# Side-chain replacements in a minibinder against a hydrogen maturase F domain

The target is the hydrogen maturase F tetramerization domain-containing protein from a Thermoanaerobacterales bacterium.

Target sequence: MVITDSQVFKKVNEIIPEDIPLTSFSILMSRYKGDLGMLVEGARAIDHLEPGDKVLISEACTHHALKNDIAREKIPAWLSARAGGPLEIKVASGGDFPDDLSSYKLIVHCGSCMINSRQFMSRLYKAKAAGVPITNFGTAIAHLNGILERVTEMLL

Starting binder sequence: QVIIIPKGIKPIEDVDPNDPSPELIITVKGQTYVFEEDKKGIFKLLAQDKNGNRKLVFAAYAKDIAV

In silico complex, binder last:
Amino acid sequence: MVITDSQVFKKVNEIIPEDIPLTSFSILMSRYKGDLGMLVEGARAIDHLEPGDKVLISEACTHHALKNDIAREKIPAWLSARAGGPLEIKVASGGDFPDDLSSYKLIVHCGSCMINSRQFMSRLYKAKAAGVPITNFGTAIAHLNGILERVTEMLL
Amino acid sequence: QVIIIPKGIKPIEDVDPNDPSPELIITVKGQTYVFEEDKKGIFKLLAQDKNGNRKLVFAAYAKDIAV
Repeated sequence: MVITDSQVFKKVNEIIPEDIPLTSFSILMSRYKGDLGMLVEGARAIDHLEPGDKVLISEACTHHALKNDIAREKIPAWLSARAGGPLEIKVASGGDFPDDLSSYKLIVHCGSCMINSRQFMSRLYKAKAAGVPITNFGTAIAHLNGILERVTEMLL
Repeated sequence: QVIIIPKGIKPIEDVDPNDPSPELIITVKGQTYVFEEDKKGIFKLLAQDKNGNRKLVFAAYAKDIAV
């Protein structure tokens, strides 16, 4: 079994034979703390994004180092490229997860390294109750690289 | 056999084997693995044999795992 960082999924998938199980640390964390099935379904909503759609990026960690680059630059750029034009990106940090989710077409949550399972599950159920697709960085990256099934199948 | 990528994560060698944290148990191609995060935020992956004996495969702070 190969376990990697989700940001290198494209390169690792090209090198590792299909008969060798492949996943990431963030996807394992999602199975441990959250609802991976819900996050996988939420990632599929990326295919339905259109220019002007509103997307919430939730980062639970208040650290401003390299993780801000993923939430504020990389994920927005990859989603906008898939949508075929600019999206309306909103970033919520730490405890600032909005009470009203109804305007969002997609929510992308960080790997939840700094929050517990109870807090992460509460956010997932809020999105479900609002009818808003929710996923995380790892499952979003996997879907964007066309390998969502490969890297999640052993955990579902 | 488990291959860990990327190489830039500092592994933790001294982990408490008796931590009562919740466990995720998965089977991948006939090999049983145990996954947990302890109260100190240490992420652990263990391989379990047919007798229930566990060997640490990898441990790191969950905060140091990027994505």

All structures and outcomes here are computed predictions, and none has been tested by experiment.

## P22M/L24R/K29R

For P22M/L24R/K29R, the model expects binding to fall far below that of the starting design, our first reference. Binder Met22 loses proline's backbone hydrogen bond to target Tyr32. Binder Leu24 lay against target Arg31 and Tyr32, and arginine puts a positive charge beside Arg31, a plausible source of repulsion. Binder Arg29 keeps lysine's contacts, so suspicion falls on the other two replacements.

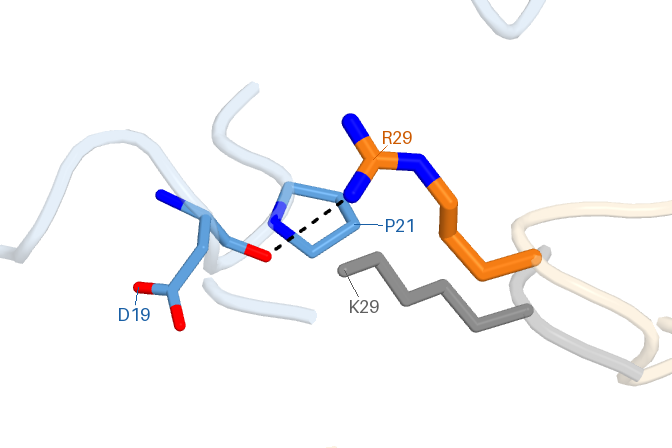
K29R beside target Asp19 and Pro21, with the old side chain gray, the new one orange and target residues blue. Dashes in these pictures mark polar contacts in a single prediction; a bond that most other predictions lack is treated as absent in the text.

## P6T/K7T

Predicted binding after P6T/K7T is better than that of the reference. Binder Pro6 merely rested against target Asp5, and binder Lys7 had no lasting contact. Both threonines hydrogen-bond to Asp5, with Thr7 also using its backbone. A short side chain bearing a hydroxyl suits a nearby carboxylate, which may explain the pair's gain. This mutant becomes the reference.

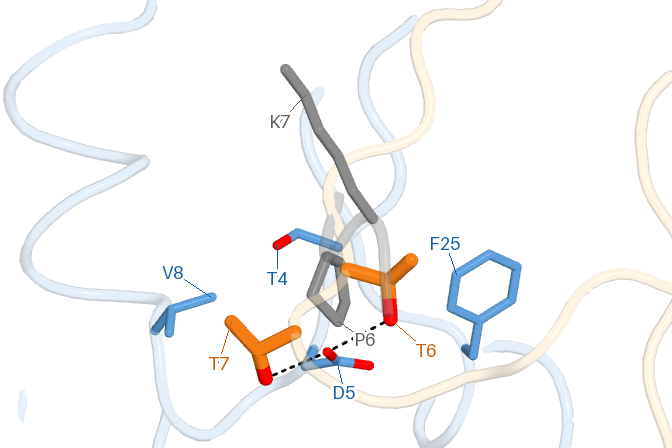
P6T/K7T with target Thr4, Asp5, Val8 and Phe25.

## P22V/F35M/F58D

In the P22V/F35M/F58D mutant, the modelled interaction is greatly weakened. The model cannot place the binder reliably, so only the old contacts offer clues. Binder Pro22 hydrogen-bonded through its backbone to target Tyr32, while binder Phe35 and Phe58 covered target Leu28 and Phe25, respectively. Aspartate would be a poor partner for that phenyl ring, though its share of the loss is unknown.

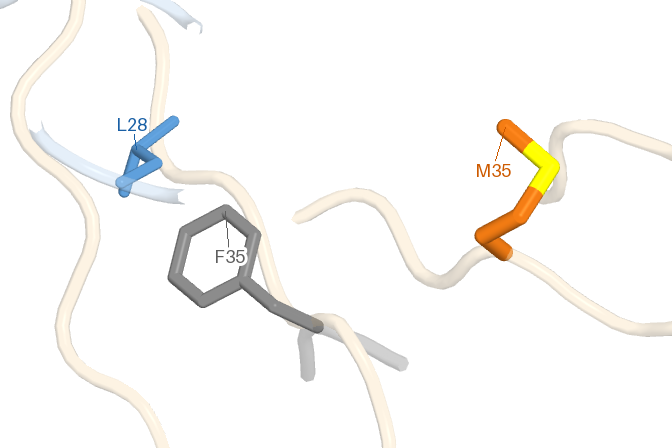
F35M near target Leu28, with the mutant laid onto the reference's pose.

## I4V/I65Y

The I4V/I65Y mutant is expected to bind less tightly than the reference. Binder Ile4 touched target Ile3 and Phe25, but the shorter valine reaches only Phe25. Binder Tyr65 still meets that ring, as isoleucine did, while binder Ile9 slips away from it. Thinner packing could contribute, but these contacts do not single out a cause.

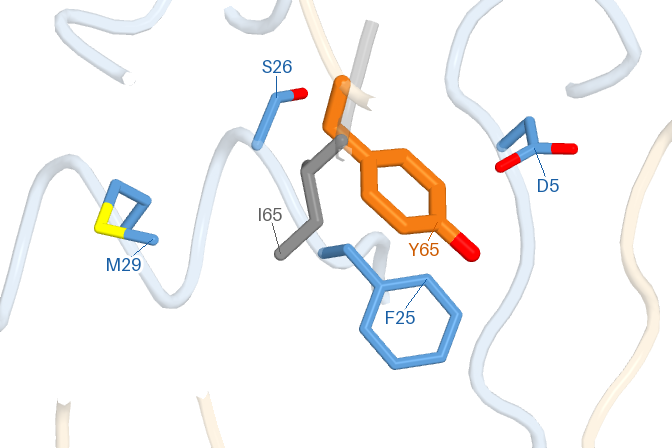
I65Y with target Asp5, Phe25, Ser26 and Met29.

## P22F/E37K/V67I

For P22F/E37K/V67I, the model expects binding to fall steeply. No trustworthy arrangement of the complex emerges. In the reference, binder Pro22 and Glu37 engage target Tyr32, Glu37 forms a salt bridge with target Lys33, and binder Val67 nestles among target Ser6, Gln7, Ile70 and Phe137. Lysine at 37 would presumably repel Lys33, and the larger side chains at 22 and 67 may also fit poorly.

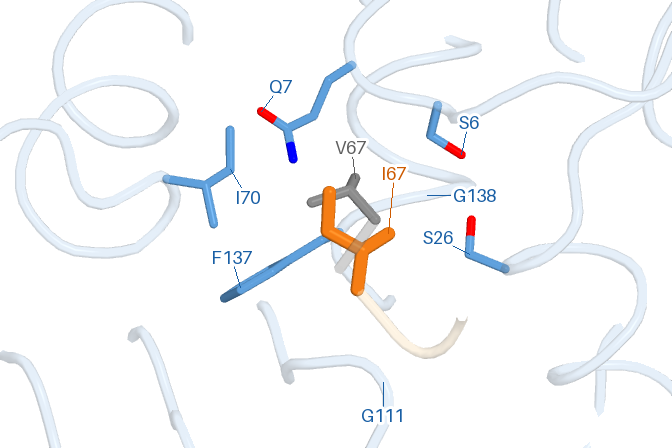
V67I among target Ser6, Gln7, Ser26, Ile70 and Phe137.

## I5L/E37R

Computed binding after I5L/E37R is far worse than that of the reference. In the binder's first strand, Leu5 retains isoleucine's packing with target Val2 and Val12 but loses the backbone hydrogen bond to target Asp5. Binder Arg37 still holds target Tyr32, yet replaces the salt bridge to target Lys33 with a like-charge pair. Charge reversal is a likely cost, although it is not tested alone.

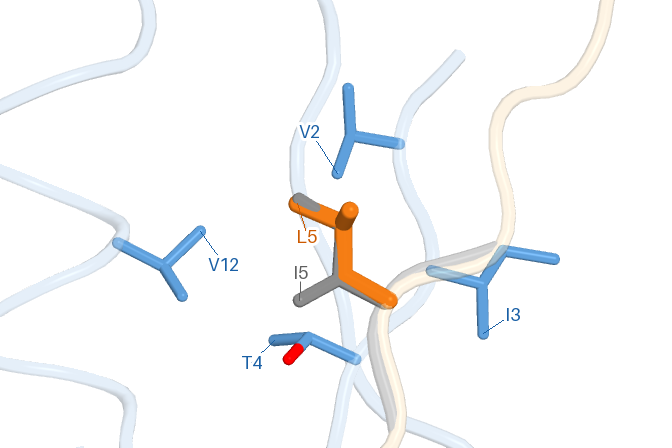
I5L with target Val2, Ile3, Thr4 and Val12.

## K29R/E36L/K63H

In the K29R/E36L/K63H mutant, the predicted interaction is about preserved. Binder Arg29 behaves like lysine, binder Leu36 settles against target Tyr32, and binder His63 meets target His64 and Cys113, where the old side chains at 36 and 63 only grazed the surface. Meanwhile, binder Ile5 and Thr7 lose hydrogen bonding to target Asp5, and binder Ile9 leaves target Phe25. Gains and losses may cancel, and the reference stays.

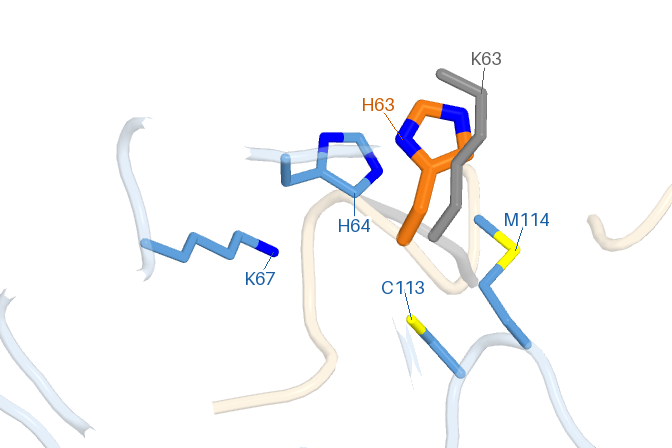
K63H with target His64, Lys67, Cys113 and Met114.

## T6N/E37W/F43M

The T6N/E37W/F43M mutant is predicted to bind about as well as the reference, and is not carried forward. Binder positions 6 and 7 lose their hydrogen bonds to target Asp5. Binder Trp37 gives up the salt bridge but spreads over target Met29, Tyr32, Lys33 and Cys113. Binder Met43 adds target Phe25 to phenylalanine's contact with Met29. Broader packing may compensate for the missing polar interactions.

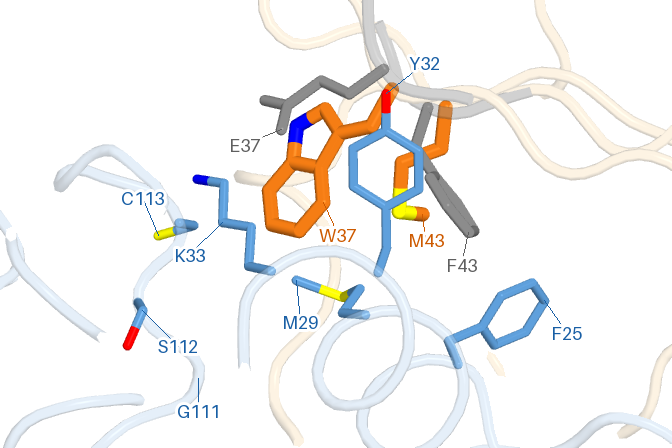
E37W/F43M with target Phe25, Met29, Tyr32, Lys33 and Cys113.

## I4L/I5V/V28A

For I4L/I5V/V28A, the model expects binding to fall. Binder Leu4 keeps isoleucine's partners, and binder Val5 preserves the strand pairing but no longer reaches target Val2. Binder Ala28 touches only target Pro21, whereas valine also reached target Met1 and Met154. Shortening these side chains probably leaves hydrophobic surface less well covered, despite new contacts elsewhere.

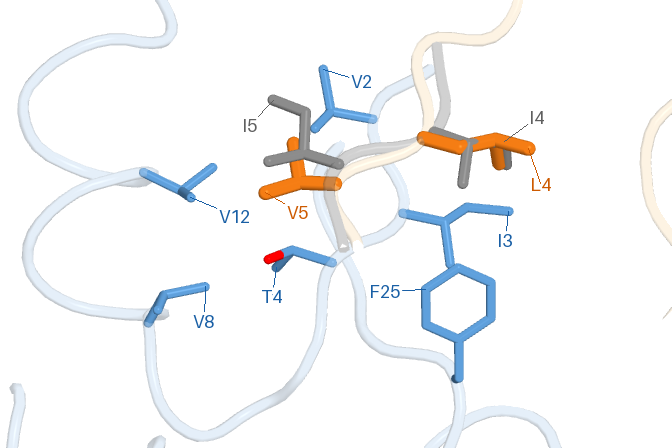
I4L/I5V with target Val2, Ile3, Thr4, Val12 and Phe25.

## V2E/L24F/L45Q

Predicted binding after V2E/L24F/L45Q is much worse than that of the reference. Binder Val2 lay against target Ile3 and binder Leu45 brushed it. Neither polar replacement does so, and binder Ile4 loses it too. Binder Phe24 adds target Leu28 to leucine's partners. The likeliest reading is that target Ile3 needs nonpolar neighbours, although the bulkier ring at 24 could also hurt.

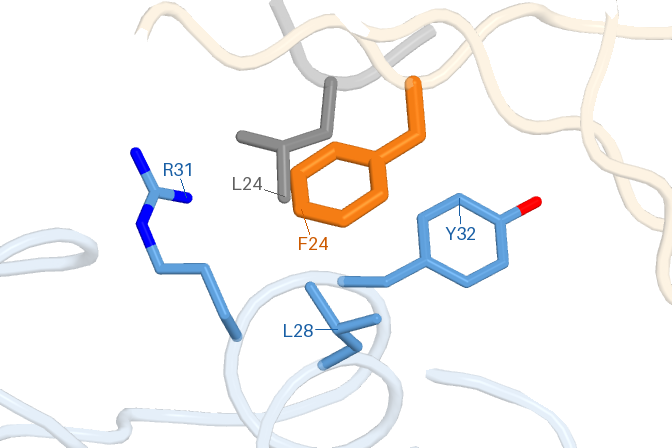
L24F with target Leu28, Arg31 and Tyr32.

## Y33M/K63M/V67L

In the Y33M/K63M/V67L mutant, the computed interaction is roughly preserved, and the reference is unchanged. Binder Met33 covers target Met1 as tyrosine did, and binder Met63 meets target Cys113 more closely than lysine. Binder Leu67 keeps target Gln7, Ile70 and Phe137 while losing Ser6 and Ser26. These sites seem able to accept other nonpolar side chains, at least in this combination.

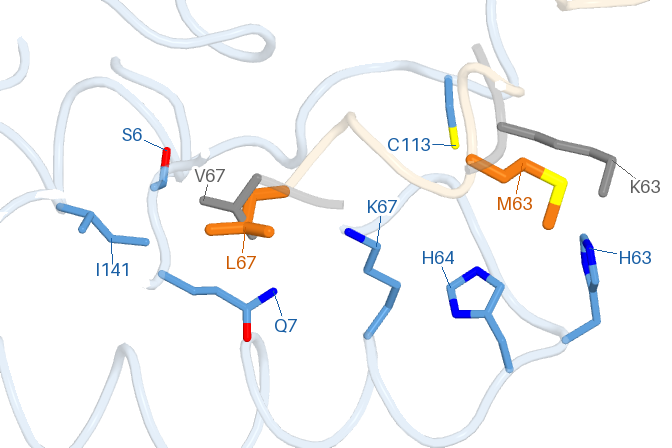
K63M/V67L with target Ser6, Gln7, His64, Cys113 and Ile141.

## I4Y/F35V

The I4Y/F35V mutant is expected to bind about as well as the reference, which stays. Binder Tyr4 retains target Phe25 but loses target Ile3, and binder Val35 touches target Tyr32 instead of Leu28. Elsewhere, binder Ile65 and Val67 pick up target Met29 and Ile141, respectively, perhaps in compensation. Losing the Ile3 contact at position 4 therefore need not be costly.

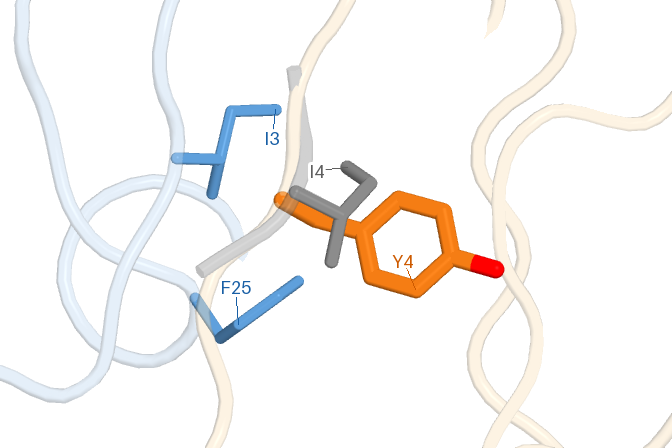
I4Y beside target Ile3 and Phe25.

## I26M/V28L/E37A

For I26M/V28L/E37A, the model expects binding to drop sharply. Binder Met26 keeps target Leu155 and adds target Met1, while binder Leu28 loses target Pro21. Binder Ala37 maintains the contacts with target Tyr32 but cannot pair with target Lys33. Unlike tryptophan, alanine offers no extra surface in exchange for that salt bridge, which may account for part of the drop.

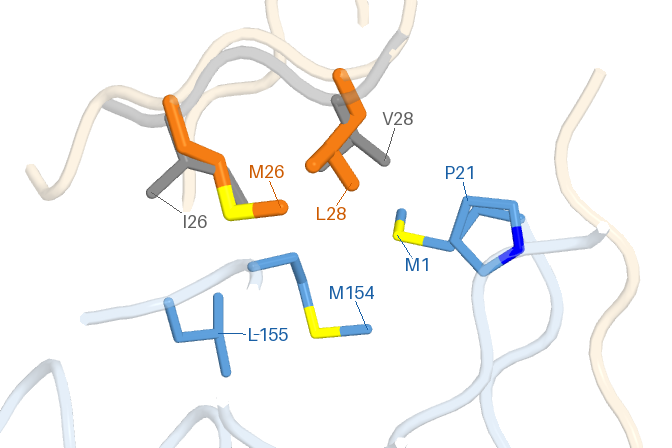
I26M/V28L with target Met1, Pro21, Met154 and Leu155.

## T6K/I26F/I65F

Modelled binding after T6K/I26F/I65F is worse than that of the reference. Binder Lys6 trades threonine's hydrogen bond for a salt bridge with target Asp5. Binder Phe26 adds target Met1 and Leu28, and binder Phe65 adds target Met29. However, binder Ile5 loses its backbone bond to Asp5, and binder Glu37 its bridge to target Lys33. Larger side chains may gain local contacts while shifting the overall fit.

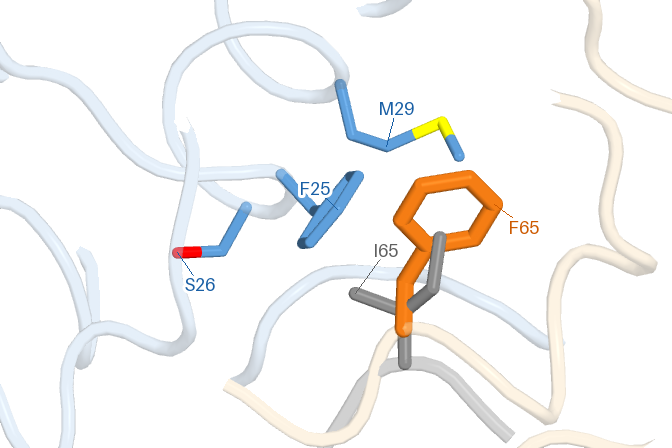
I65F with target Phe25, Ser26 and Met29.

## I4P/K29Y

In the I4P/K29Y mutant, the predicted interaction is weakened. Binder Pro4 scarcely reaches target Ile3 and Phe25, both covered by isoleucine, and proline generally sits badly within a strand. Binder Tyr29 stays against target Pro21 but loses lysine's hydrogen bond to the backbone of target Asp19. Either replacement could be responsible.

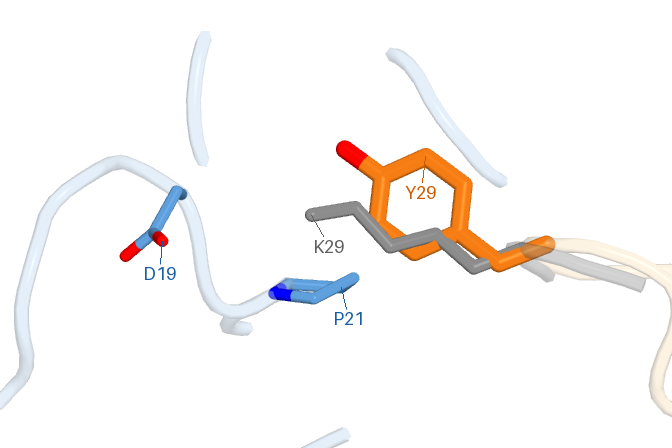
K29Y beside target Asp19 and Pro21.

## L24F/I65L/A66M

The L24F/I65L/A66M mutant is predicted to bind far less tightly than the reference. Binder Phe24 keeps target Arg31 but loses target Tyr32, binder Leu65 remains on target Phe25, and binder Met66 meets target Cys113 where alanine met target Lys67. These modest shifts do not explain so large a loss, though both mutants containing L24F fare badly.

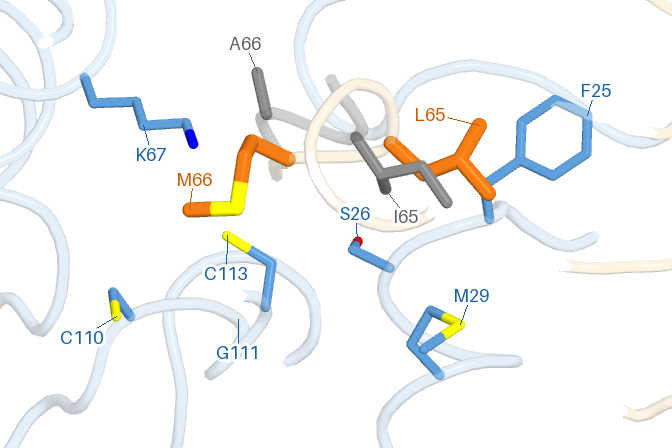
I65L/A66M with target Phe25, Ser26, Met29, Lys67 and Cys113.

## K29R/E36L/F43M

For K29R/E36L/F43M, the model expects binding to rise, and this mutant becomes the reference. Binder Arg29 preserves the contacts with target Asp19 and Pro21. Binder Leu36 rests on target Tyr32, which glutamate only skimmed, and binder Met43 reaches target Phe25 as well as Met29. Binder Phe35 also gains target Met29 and Tyr32.

Fuller nonpolar coverage of this target helix plausibly explains the improvement. Each replacement has already appeared in a mutant that only matched its reference, so the credit belongs to the combination.

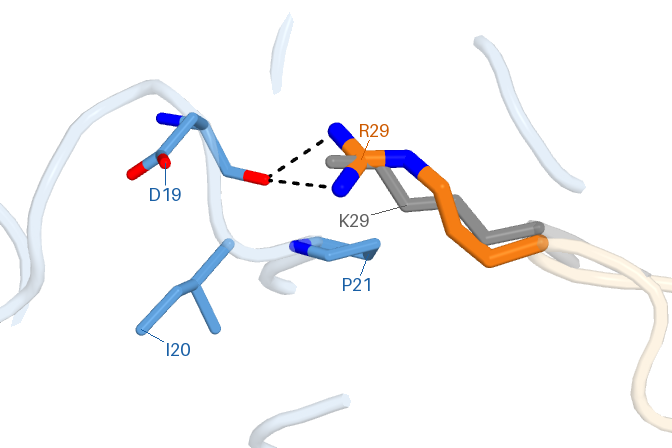
K29R with target Asp19, Ile20 and Pro21.

## V28H/L36E/I65D

Predicted binding after V28H/L36E/I65D is worse than that of the new reference. Binder His28 loses target Met1, and neighbouring binder Arg29 leaves target Pro21. Binder Glu36 still touches target Tyr32. Binder Asp65 hydrogen-bonds to the backbone of target Ser26 but gives up isoleucine's packing on target Phe25 and Ser26. The new bond apparently does not repay the lost packing.

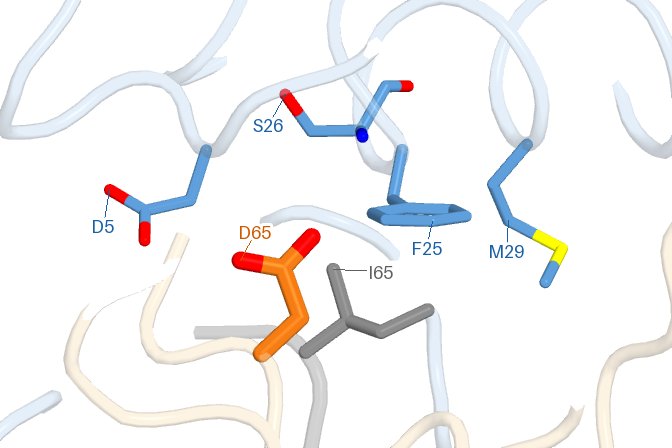
I65D with target Asp5, Phe25, Ser26 and Met29.

## The final design and what the target wants

The best design carries P6T/K7T/K29R/E36L/F43M. It is predicted to bind far better than the starting design, with a confidently modelled interface.

Final binder sequence: QVIIITTGIKPIEDVDPNDPSPELIITVRGQTYVFLEDKKGIMKLLAQDKNGNRKLVFAAYAKDIAV

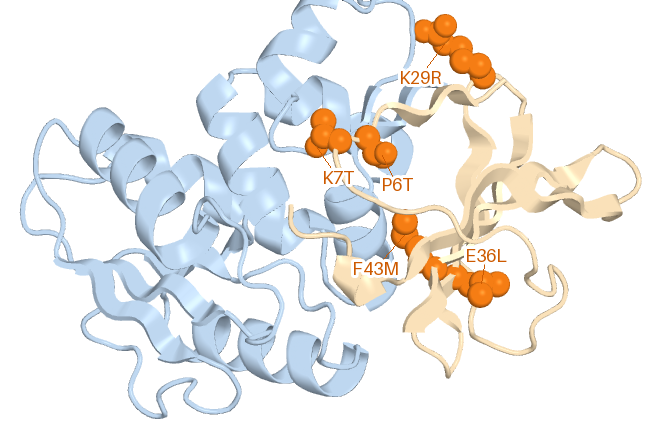
The final complex, with the target pale blue, the binder pale orange and side chains that differ from the start as orange spheres.

The predictions favor a binder whose residues 1 to 5 pair with the target's first strand, with nonpolar side chains against target Val2, Ile3 and Val12. Just beyond, they favor the threonine pair at binder positions 6 and 7 beside target Asp5.

Along the target helix from Phe25 to Tyr32, they favor hydrophobic cover from binder Leu24, Phe35, Leu36, Met43, Phe58 and Ile65, with binder Pro22 retained. Binder Glu37 complements target Lys33, although tryptophan is tolerated in one combination. Around target Met1, Pro21, Met154 and Leu155, the preferred binder residues are the branched Ile26 and Val28, followed by lysine or arginine at 29 to reach the backbone of target Asp19. Binder Val67 supplies a small nonpolar contact near target Phe137.

The predictions argue against positive charge facing target Arg31 or Lys33, polar replacements at binder positions 2, 28, 58 and 65, proline in the first strand, and extra bulk at positions 24 to 28 facing the target. Because every mutant combines replacements, these preferences remain inferences about the individual positions.